Minibinder design against a Paraliobacillus disulfide oxidoreductase

The binder covers a surface made mostly of loops on the target, a disulfide oxidoreductase from Paraliobacillus. All structures and outcomes here are computed predictions of binding, and none comes from an assay.

Target sequence: MVNLTVYGAGEICPSCVNAPSSKETYEWLQAAVSRKFPNYNQIQFMYVDIFQQANNKQNQQWINKIKEEELFYPVIVVDNEFISEGNPRIKTIYQVLEQKIDADA

Starting binder, 92 residues: GVTLAEFARLFHERLRRLLDVDEDALILQVRAKRLAPLSEAEARRIIEDFLDRNADRIREEAAEVRRRPDNRPLSLEVPVGDLIYRVRGYFQ

This is the structural model for those sequences.
Amino acid sequence: MVNLTVYGAGEICPSCVNAPSSKETYEWLQAAVSRKFPNYNQIQFMYVDIFQQANNKQNQQWINKIKEEELFYPVIVVDNEFISEGNPRIKTIYQVLEQKIDADA
Amino acid sequence: GVTLAEFARLFHERLRRLLDVDEDALILQVRAKRLAPLSEAEARRIIEDFLDRNADRIREEAAEVRRRPDNRPLSLEVPVGDLIYRVRGYFQ
Repeated sequence: MVNLTVYGAGEICPSCVNAPSSKETYEWLQAAVSRKFPNYNQIQFMYVDIFQQANNKQNQQWINKIKEEELFYPVIVVDNEFISEGNPRIKTIYQVLEQKIDADA
Repeated sequence: GVTLAEFARLFHERLRRLLDVDEDALILQVRAKRLAPLSEAEARRIIEDFLDRNADRIREEAAEVRRRPDNRPLSLEVPVGDLIYRVRGYFQ
């Protein structure tokens, strides 16, 4: 089981130009990952809004970190490991997932 | 006063001209801990002064970022009074 979580804020980034929303990034990432690994069905995707109440301690810790450090959302975390902030690079995401899938095997 | 959204739009316009890139080739994101109370004129002056003072460094760093397509941002810290606005640029 590989957990991929995207932490974001709202549908529109209020202080961005030309950037997709965090939710659009999540949806695009989910589709791209599913297409890249079509035979691996153990990836759990989650989108977490950083301005809504977290329902577990791990998500709350990431939300606190994002706010305290003013990280550029969306923030992507895989198995509690920080992977990306801001506009993600899909090749980096694929590389991390390949390593996690291999380790899960 | 000027919001972070308005600041980002003004910064984007001046930065893309400095770098000679098309409007849609540059994504910009801005973060700040607090919003400075700026008029539009003050915001434009701050942006122009920052970009003018740092033009050579910004052009050089942007060229390096664009040469290496690993989606590393151009990262800038803009003094705004006693605050810092953090700016990231990505090239498409």

At the outset, the binder's first strand runs along the target loop from Ser15 to Ala19, and its third strand faces target Phe72, Glu85 and Asn87. Each step changes the best binder so far, called the reference, and is compared with it.

Step 1. In the presence of Gln29→Glu, predicted binding appears diminished. Both side chains pack from the first strand against target Cys16 and Phe72, and binder Tyr90 now also touches target Gly86. The contacts do not explain the loss, though a charge may be costly to bury beside these nonpolar residues. The starting design remains the reference.

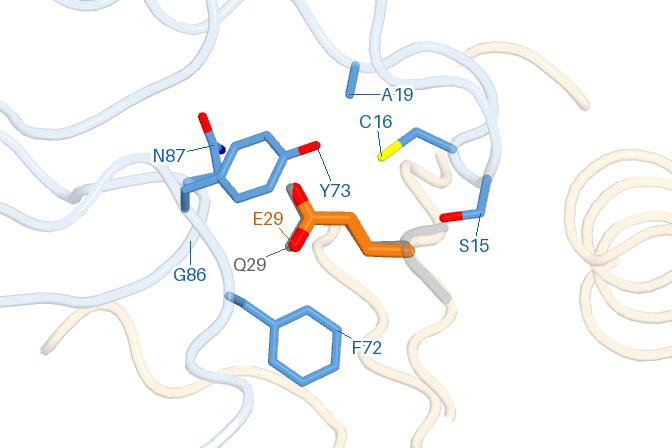
Gln29→Glu near target Cys16 and Phe72, with the old side chain gray, the new one orange and target residues blue. Dashes in these pictures mark polar contacts in a single prediction; a bond that most other predictions lack is treated as absent in the text.

Step 2. Computationally, the binder carrying Leu28→Gln/Val30→Leu/Arg31→Glu binds far less favorably than the reference. In the reference's first strand, Leu28 and Val30 pair backbone to backbone with target Val17 and Ser15, while Arg31 hydrogen-bonds to target Ser15 and rests on Phe72 and Tyr73. The variant has no reliable placement and is dropped. Disturbed strand pairing is a plausible cause, but no single change can be blamed.

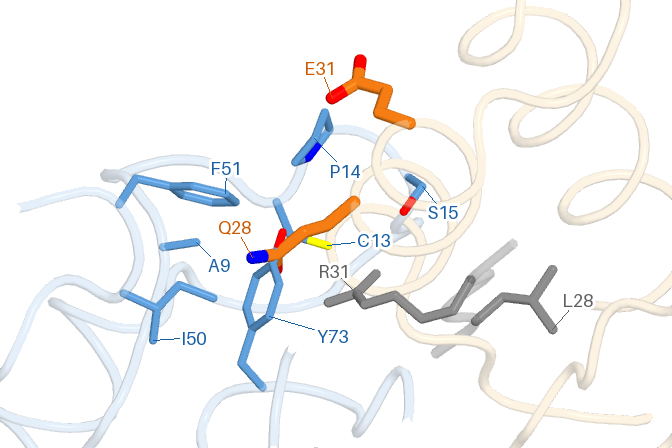
Arg31→Glu and Leu28→Gln, laid onto the earlier design's pose, with target Pro14, Ser15 and Tyr73.

Step 3. Ala5→Gln/Leu28→Tyr/Arg88→Tyr is predicted to reduce affinity sharply. Ala5, in the first helix, only grazes target Pro14 and Ser15, and Leu28 lies against target Val17. Arg88, in the third strand, packs on target Phe72 and forms a salt bridge with Glu85, which tyrosine cannot do. With no dependable model of the complex, the cause stays open, and the reference stands.

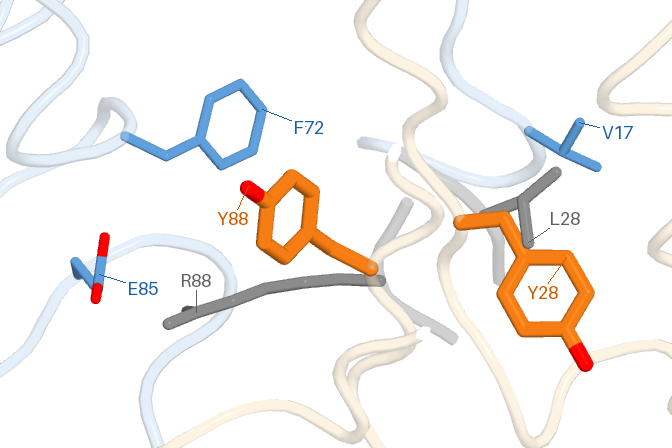
Leu28→Tyr and Arg88→Tyr with target Val17, Phe72 and Glu85.

Step 4. With Glu23→Pro, modelled binding appears unaffected. This loop residue hydrogen-bonds to target Asn18 through its backbone, and proline preserves that bond, which suggests the acidic side chain adds little. Binder Arg31 loses touch with target Tyr73 at no evident cost. The change is not kept.

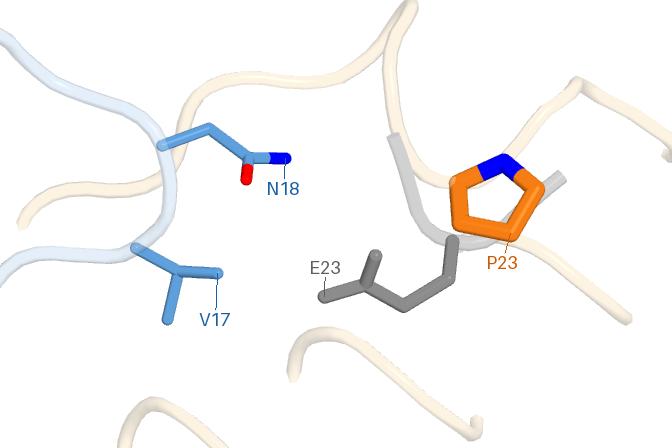
Glu23→Pro beside target Val17 and Asn18.

Step 5. The binder carrying Val30→Glu/Asn71→Ser/Arg88→Met is computed to bind much less favorably than the reference. Glutamate puts a charge where the binder pairs with target Ser15, and methionine cannot reproduce the salt bridge to target Glu85. Loop residue Asn71 only brushes target Asn87 to Arg89 in the reference. The variant cannot be placed with confidence, so these effects remain unresolved, and it is set aside.

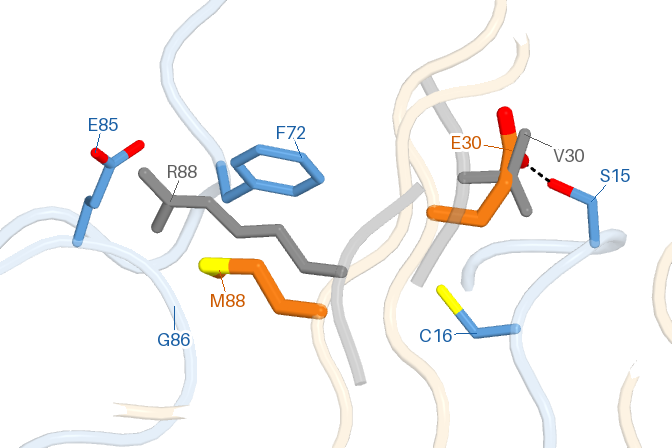
Val30→Glu and Arg88→Met with target Ser15, Phe72 and Glu85.

Step 6. Leu28→Trp/Gln29→Ser/Val87→Leu is an affinity-reducing combination in the prediction. It puts a bulky ring at the position facing target Val17 and shortens the side chain that reaches target Cys16 and Phe72. Val87, in the third strand, has only marginal contact with that phenylalanine. A poorer fit along the first strand is possible, but the variant's position is too uncertain to tell. The reference is unchanged.

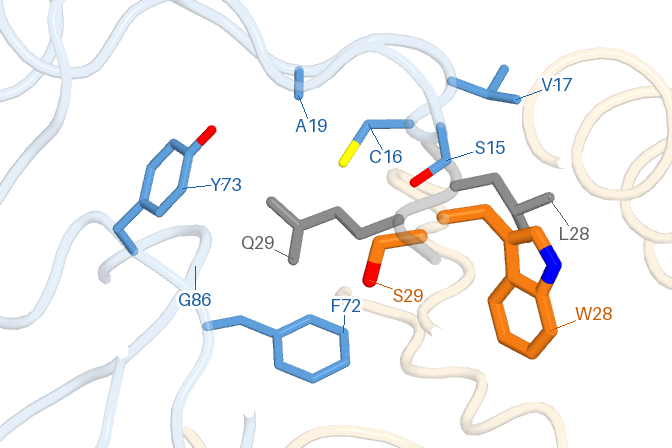
Gln29→Ser and Leu28→Trp with target Cys16, Val17 and Phe72.

Step 7. In the presence of Ile27→Met/Leu28→Tyr/Pro69→Phe, computed binding appears weaker. Met27 keeps isoleucine's packing on target Asn18 and Ala19 and extends to Asn87. Tyr28 retains both pairing and packing with target Val17, and the backbone of Phe69 gains a hydrogen bond to target Thr92. However, binder His12 loses its hydrogen bond to target Asn18, which may outweigh the additions. None of the changes is kept.

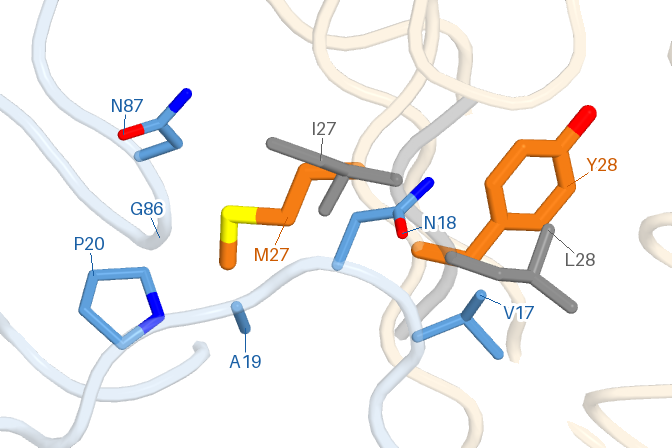
Ile27→Met and Leu28→Tyr with target Val17, Asn18, Ala19 and Asn87.

Step 8. Computationally, the binder carrying Asn71→Gly binds more favorably than the reference. Asparagine hardly meets the target, whereas the glycine backbone hydrogen-bonds to target Arg89. Glycine allows backbone angles that other residues disfavor, and probably lets this loop settle closer. Elsewhere, binder Tyr90 gains target Gly86 and binder Arg31 leaves target Tyr73. This variant becomes the reference.

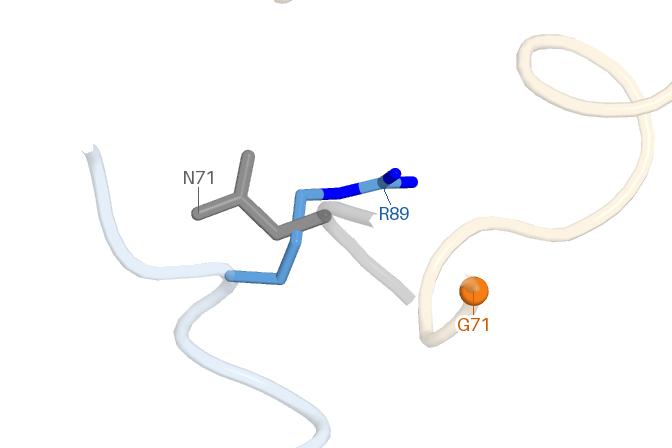
Asn71→Gly near target Arg89, with the old binder laid onto the new pose.

Step 9. His12→Arg is predicted to lower affinity severely. From the first helix, histidine packs on target Val17 and hydrogen-bonds to Asn18. The arginine variant finds no trustworthy pose, suggesting that a long, charged side chain cannot stand in for the compact polar ring. His12 stays.

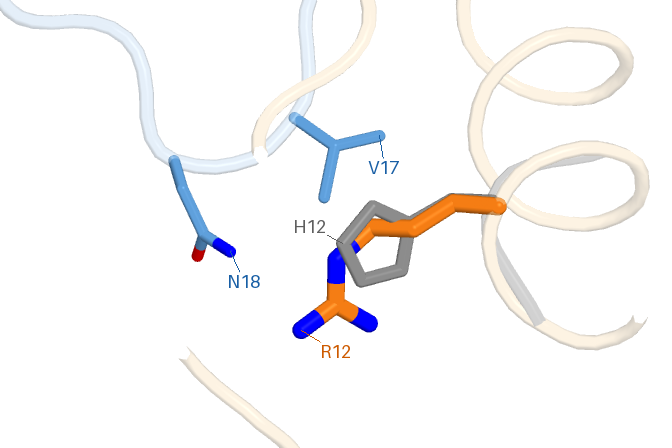
His12→Arg, laid onto the earlier design's pose, beside target Val17 and Asn18.

Step 10. With Asp24→Ser, predicted binding appears essentially unchanged. Either residue sits in a loop at the fringe of target Asn18, so the charge here seems to matter little. The reference keeps Asp24.

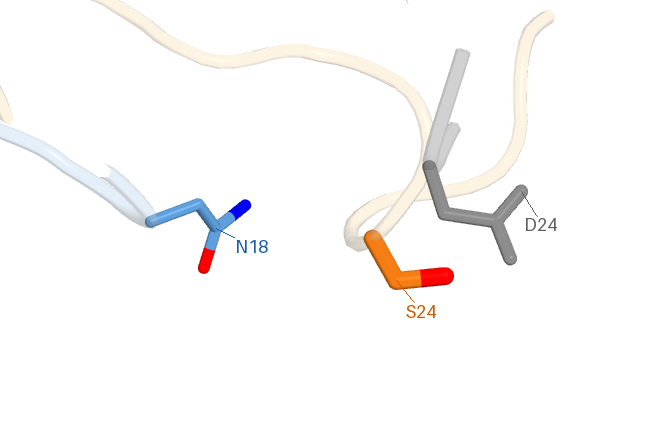
Asp24→Ser beside target Asn18.

Step 11. The binder carrying Ile27→Val/Asp70→Tyr/Tyr90→Ile is modelled to bind far less favorably than the reference. Valine offers less surface to target Asn18 and Ala19. Tyr70 alters a loop residue whose backbone bonds to target Thr92. Ile90 removes the third-strand tyrosine that covers target Gly86 and Asn87 and hydrogen-bonds to the latter's backbone. Any of these could contribute, and no reliable pose distinguishes them. The variant is discarded.

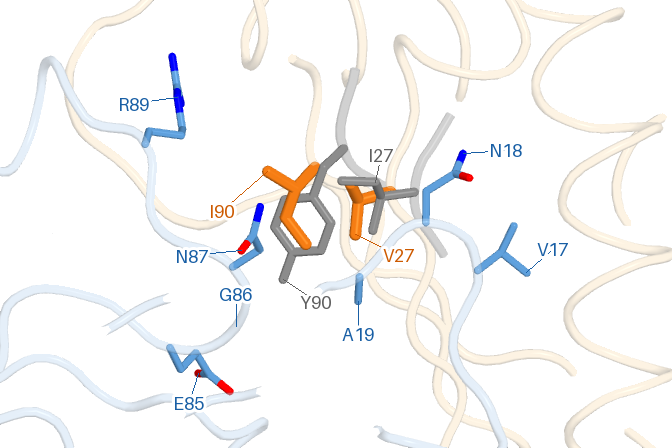
Ile27→Val and Tyr90→Ile with target Asn18, Ala19, Gly86 and Asn87.

Step 12. Pro69→Gly is an affinity-reducing change by computation. In the reference this loop proline packs against target Lys91. Glycine makes no lasting contact, and binder Tyr90 also slips off target Gly86. Losing the side chain, and perhaps loosening the loop, would account for the result. Pro69 stays in the reference.

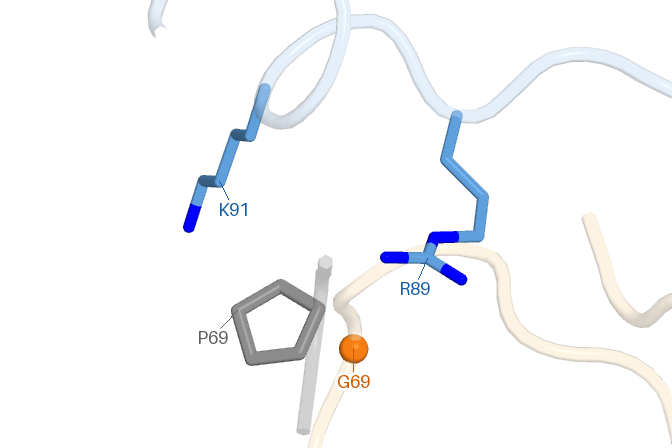
Pro69→Gly with target Arg89 and Lys91.

Step 13. In the presence of Ala8→Arg, modelled binding appears greatly diminished. Alanine, in the first helix, only skims target Ser15 and Val17, yet its replacement leaves the binder without a credible pose. The light contact may mark a tight space with no room for arginine. The change is dropped.

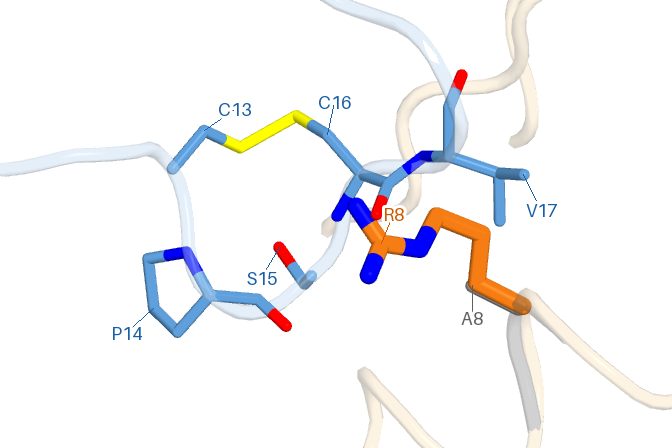
Ala8→Arg, laid onto the earlier design's pose, beside target Ser15 and Val17.

Step 14. Computationally, the binder carrying Glu23→His/Arg68→Tyr/Arg86→Ile binds less favorably than the reference. His23 keeps the backbone bond to target Asn18, but loop residue 68 loses its backbone bond to target Arg89. In the third strand, Ile86 still packs on target Phe72 but cannot make arginine's hydrogen bond to the target Glu70 backbone. The arginine replacements are the likelier causes, though neither is tested alone. The reference stands.

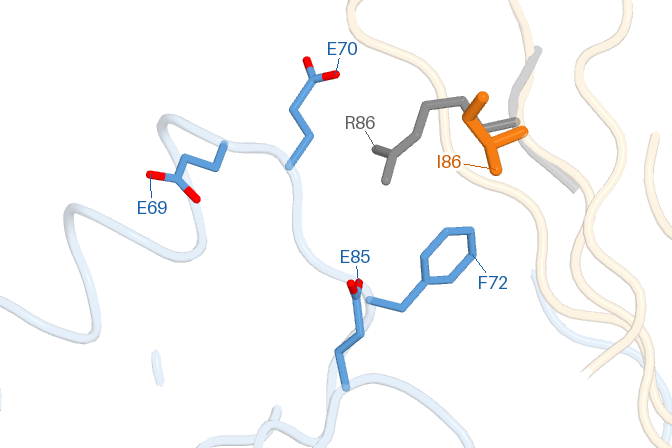
Arg86→Ile with target Glu70, Phe72 and Glu85.

Step 15. Pro69→Glu/Arg88→Gly/Tyr90→Trp is predicted to enhance affinity greatly. Glu69 trades packing on target Lys91 for a salt bridge. Gly88 gives up the salt bridge to target Glu85 and most contact with Phe72. Trp90 reaches that phenylalanine, still covers target Gly86 and Asn87, and hydrogen-bonds to the backbone of Glu85 instead of Asn87. Binder Ile27, Gln29 and Arg31 also gain packing on target Asn87, Cys13 and Tyr73, respectively. Glycine may make room for the larger ring, but the credit belongs to the set, which becomes the reference.

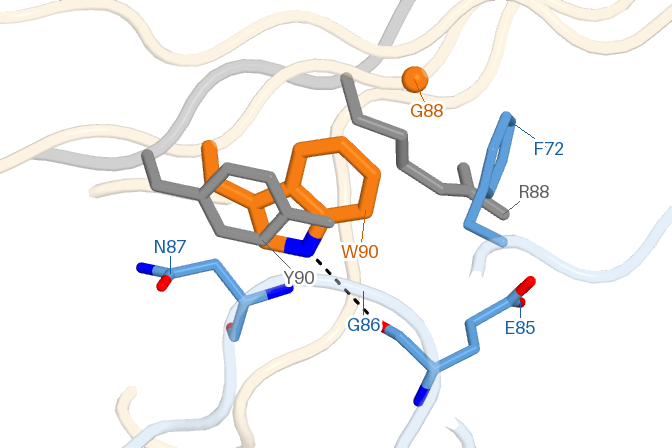
Tyr90→Trp and Arg88→Gly with target Phe72, Glu85, Gly86 and Asn87.

Step 16. With Ala8→Glu, predicted binding appears much weaker. Glutamate packs on target Ser15, but binder Val30 loses its backbone pairing with that residue. Binder Ile27 loses target Asn87, and binder Gln29 loses target Cys13 while gaining Tyr73. Since both charges fare badly at position 8, crowding is a likely explanation. Ala8 stays.

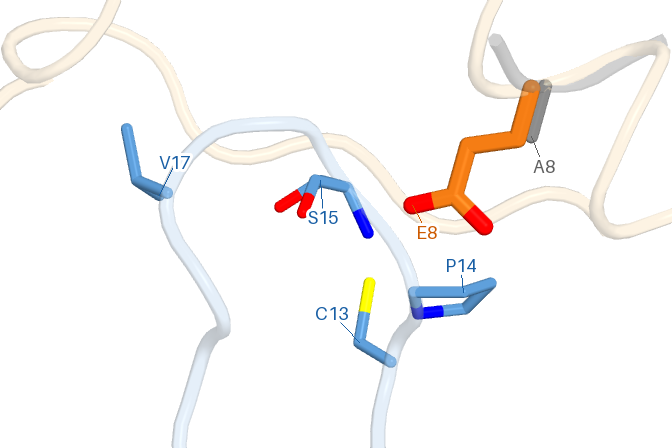
Ala8→Glu with target Cys13, Ser15 and Val17.

The best design is that of step 15, carrying Pro69→Glu/Asn71→Gly/Arg88→Gly/Tyr90→Trp. It is predicted to bind far better than the starting design, with a confidently modelled interface.

Final binder: GVTLAEFARLFHERLRRLLDVDEDALILQVRAKRLAPLSEAEARRIIEDFLDRNADRIREEAAEVRRREDGRPLSLEVPVGDLIYRVGGWFQ

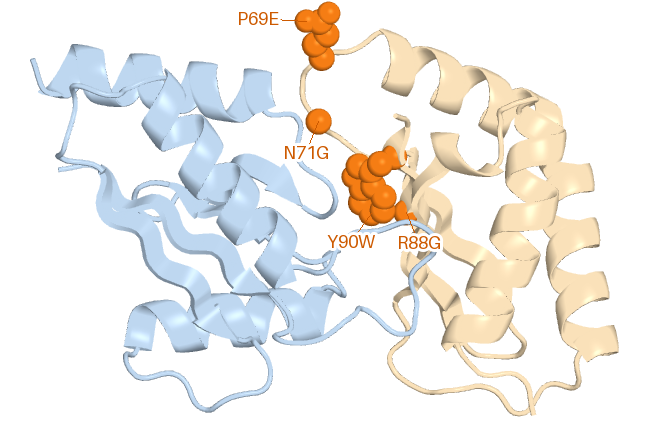
The final complex, with the target pale blue, the binder pale orange and side chains that differ from the start as orange spheres.

Against this target, the predictions favor a first strand whose backbone pairs with target Ser15 and Val17 through binder Val30 and Leu28. Every variant altering either residue fares worse, though always with other changes. Nearby, they favor small Ala8, the polar ring of His12 against target Val17 and Asn18, and neutral Gln29 beside target Cys16 and Phe72. Long, charged side chains at 8 or 12 and an acid at 29 are best avoided, while binder positions 23 and 24 tolerate the substitutions tried alone.

Around target Phe72 and Glu85 to Asn87, the predictions favor a large aromatic at binder position 90 together with glycine at 88, with Arg31 and Arg86 retained for packing and hydrogen bonds to the target backbone. Toward target Arg89 and Lys91, they favor glycine at binder position 71 and a side chain at 69 that engages the lysine, which is glutamate in the best design. Glycine at 69 gives up that contact and is disfavored.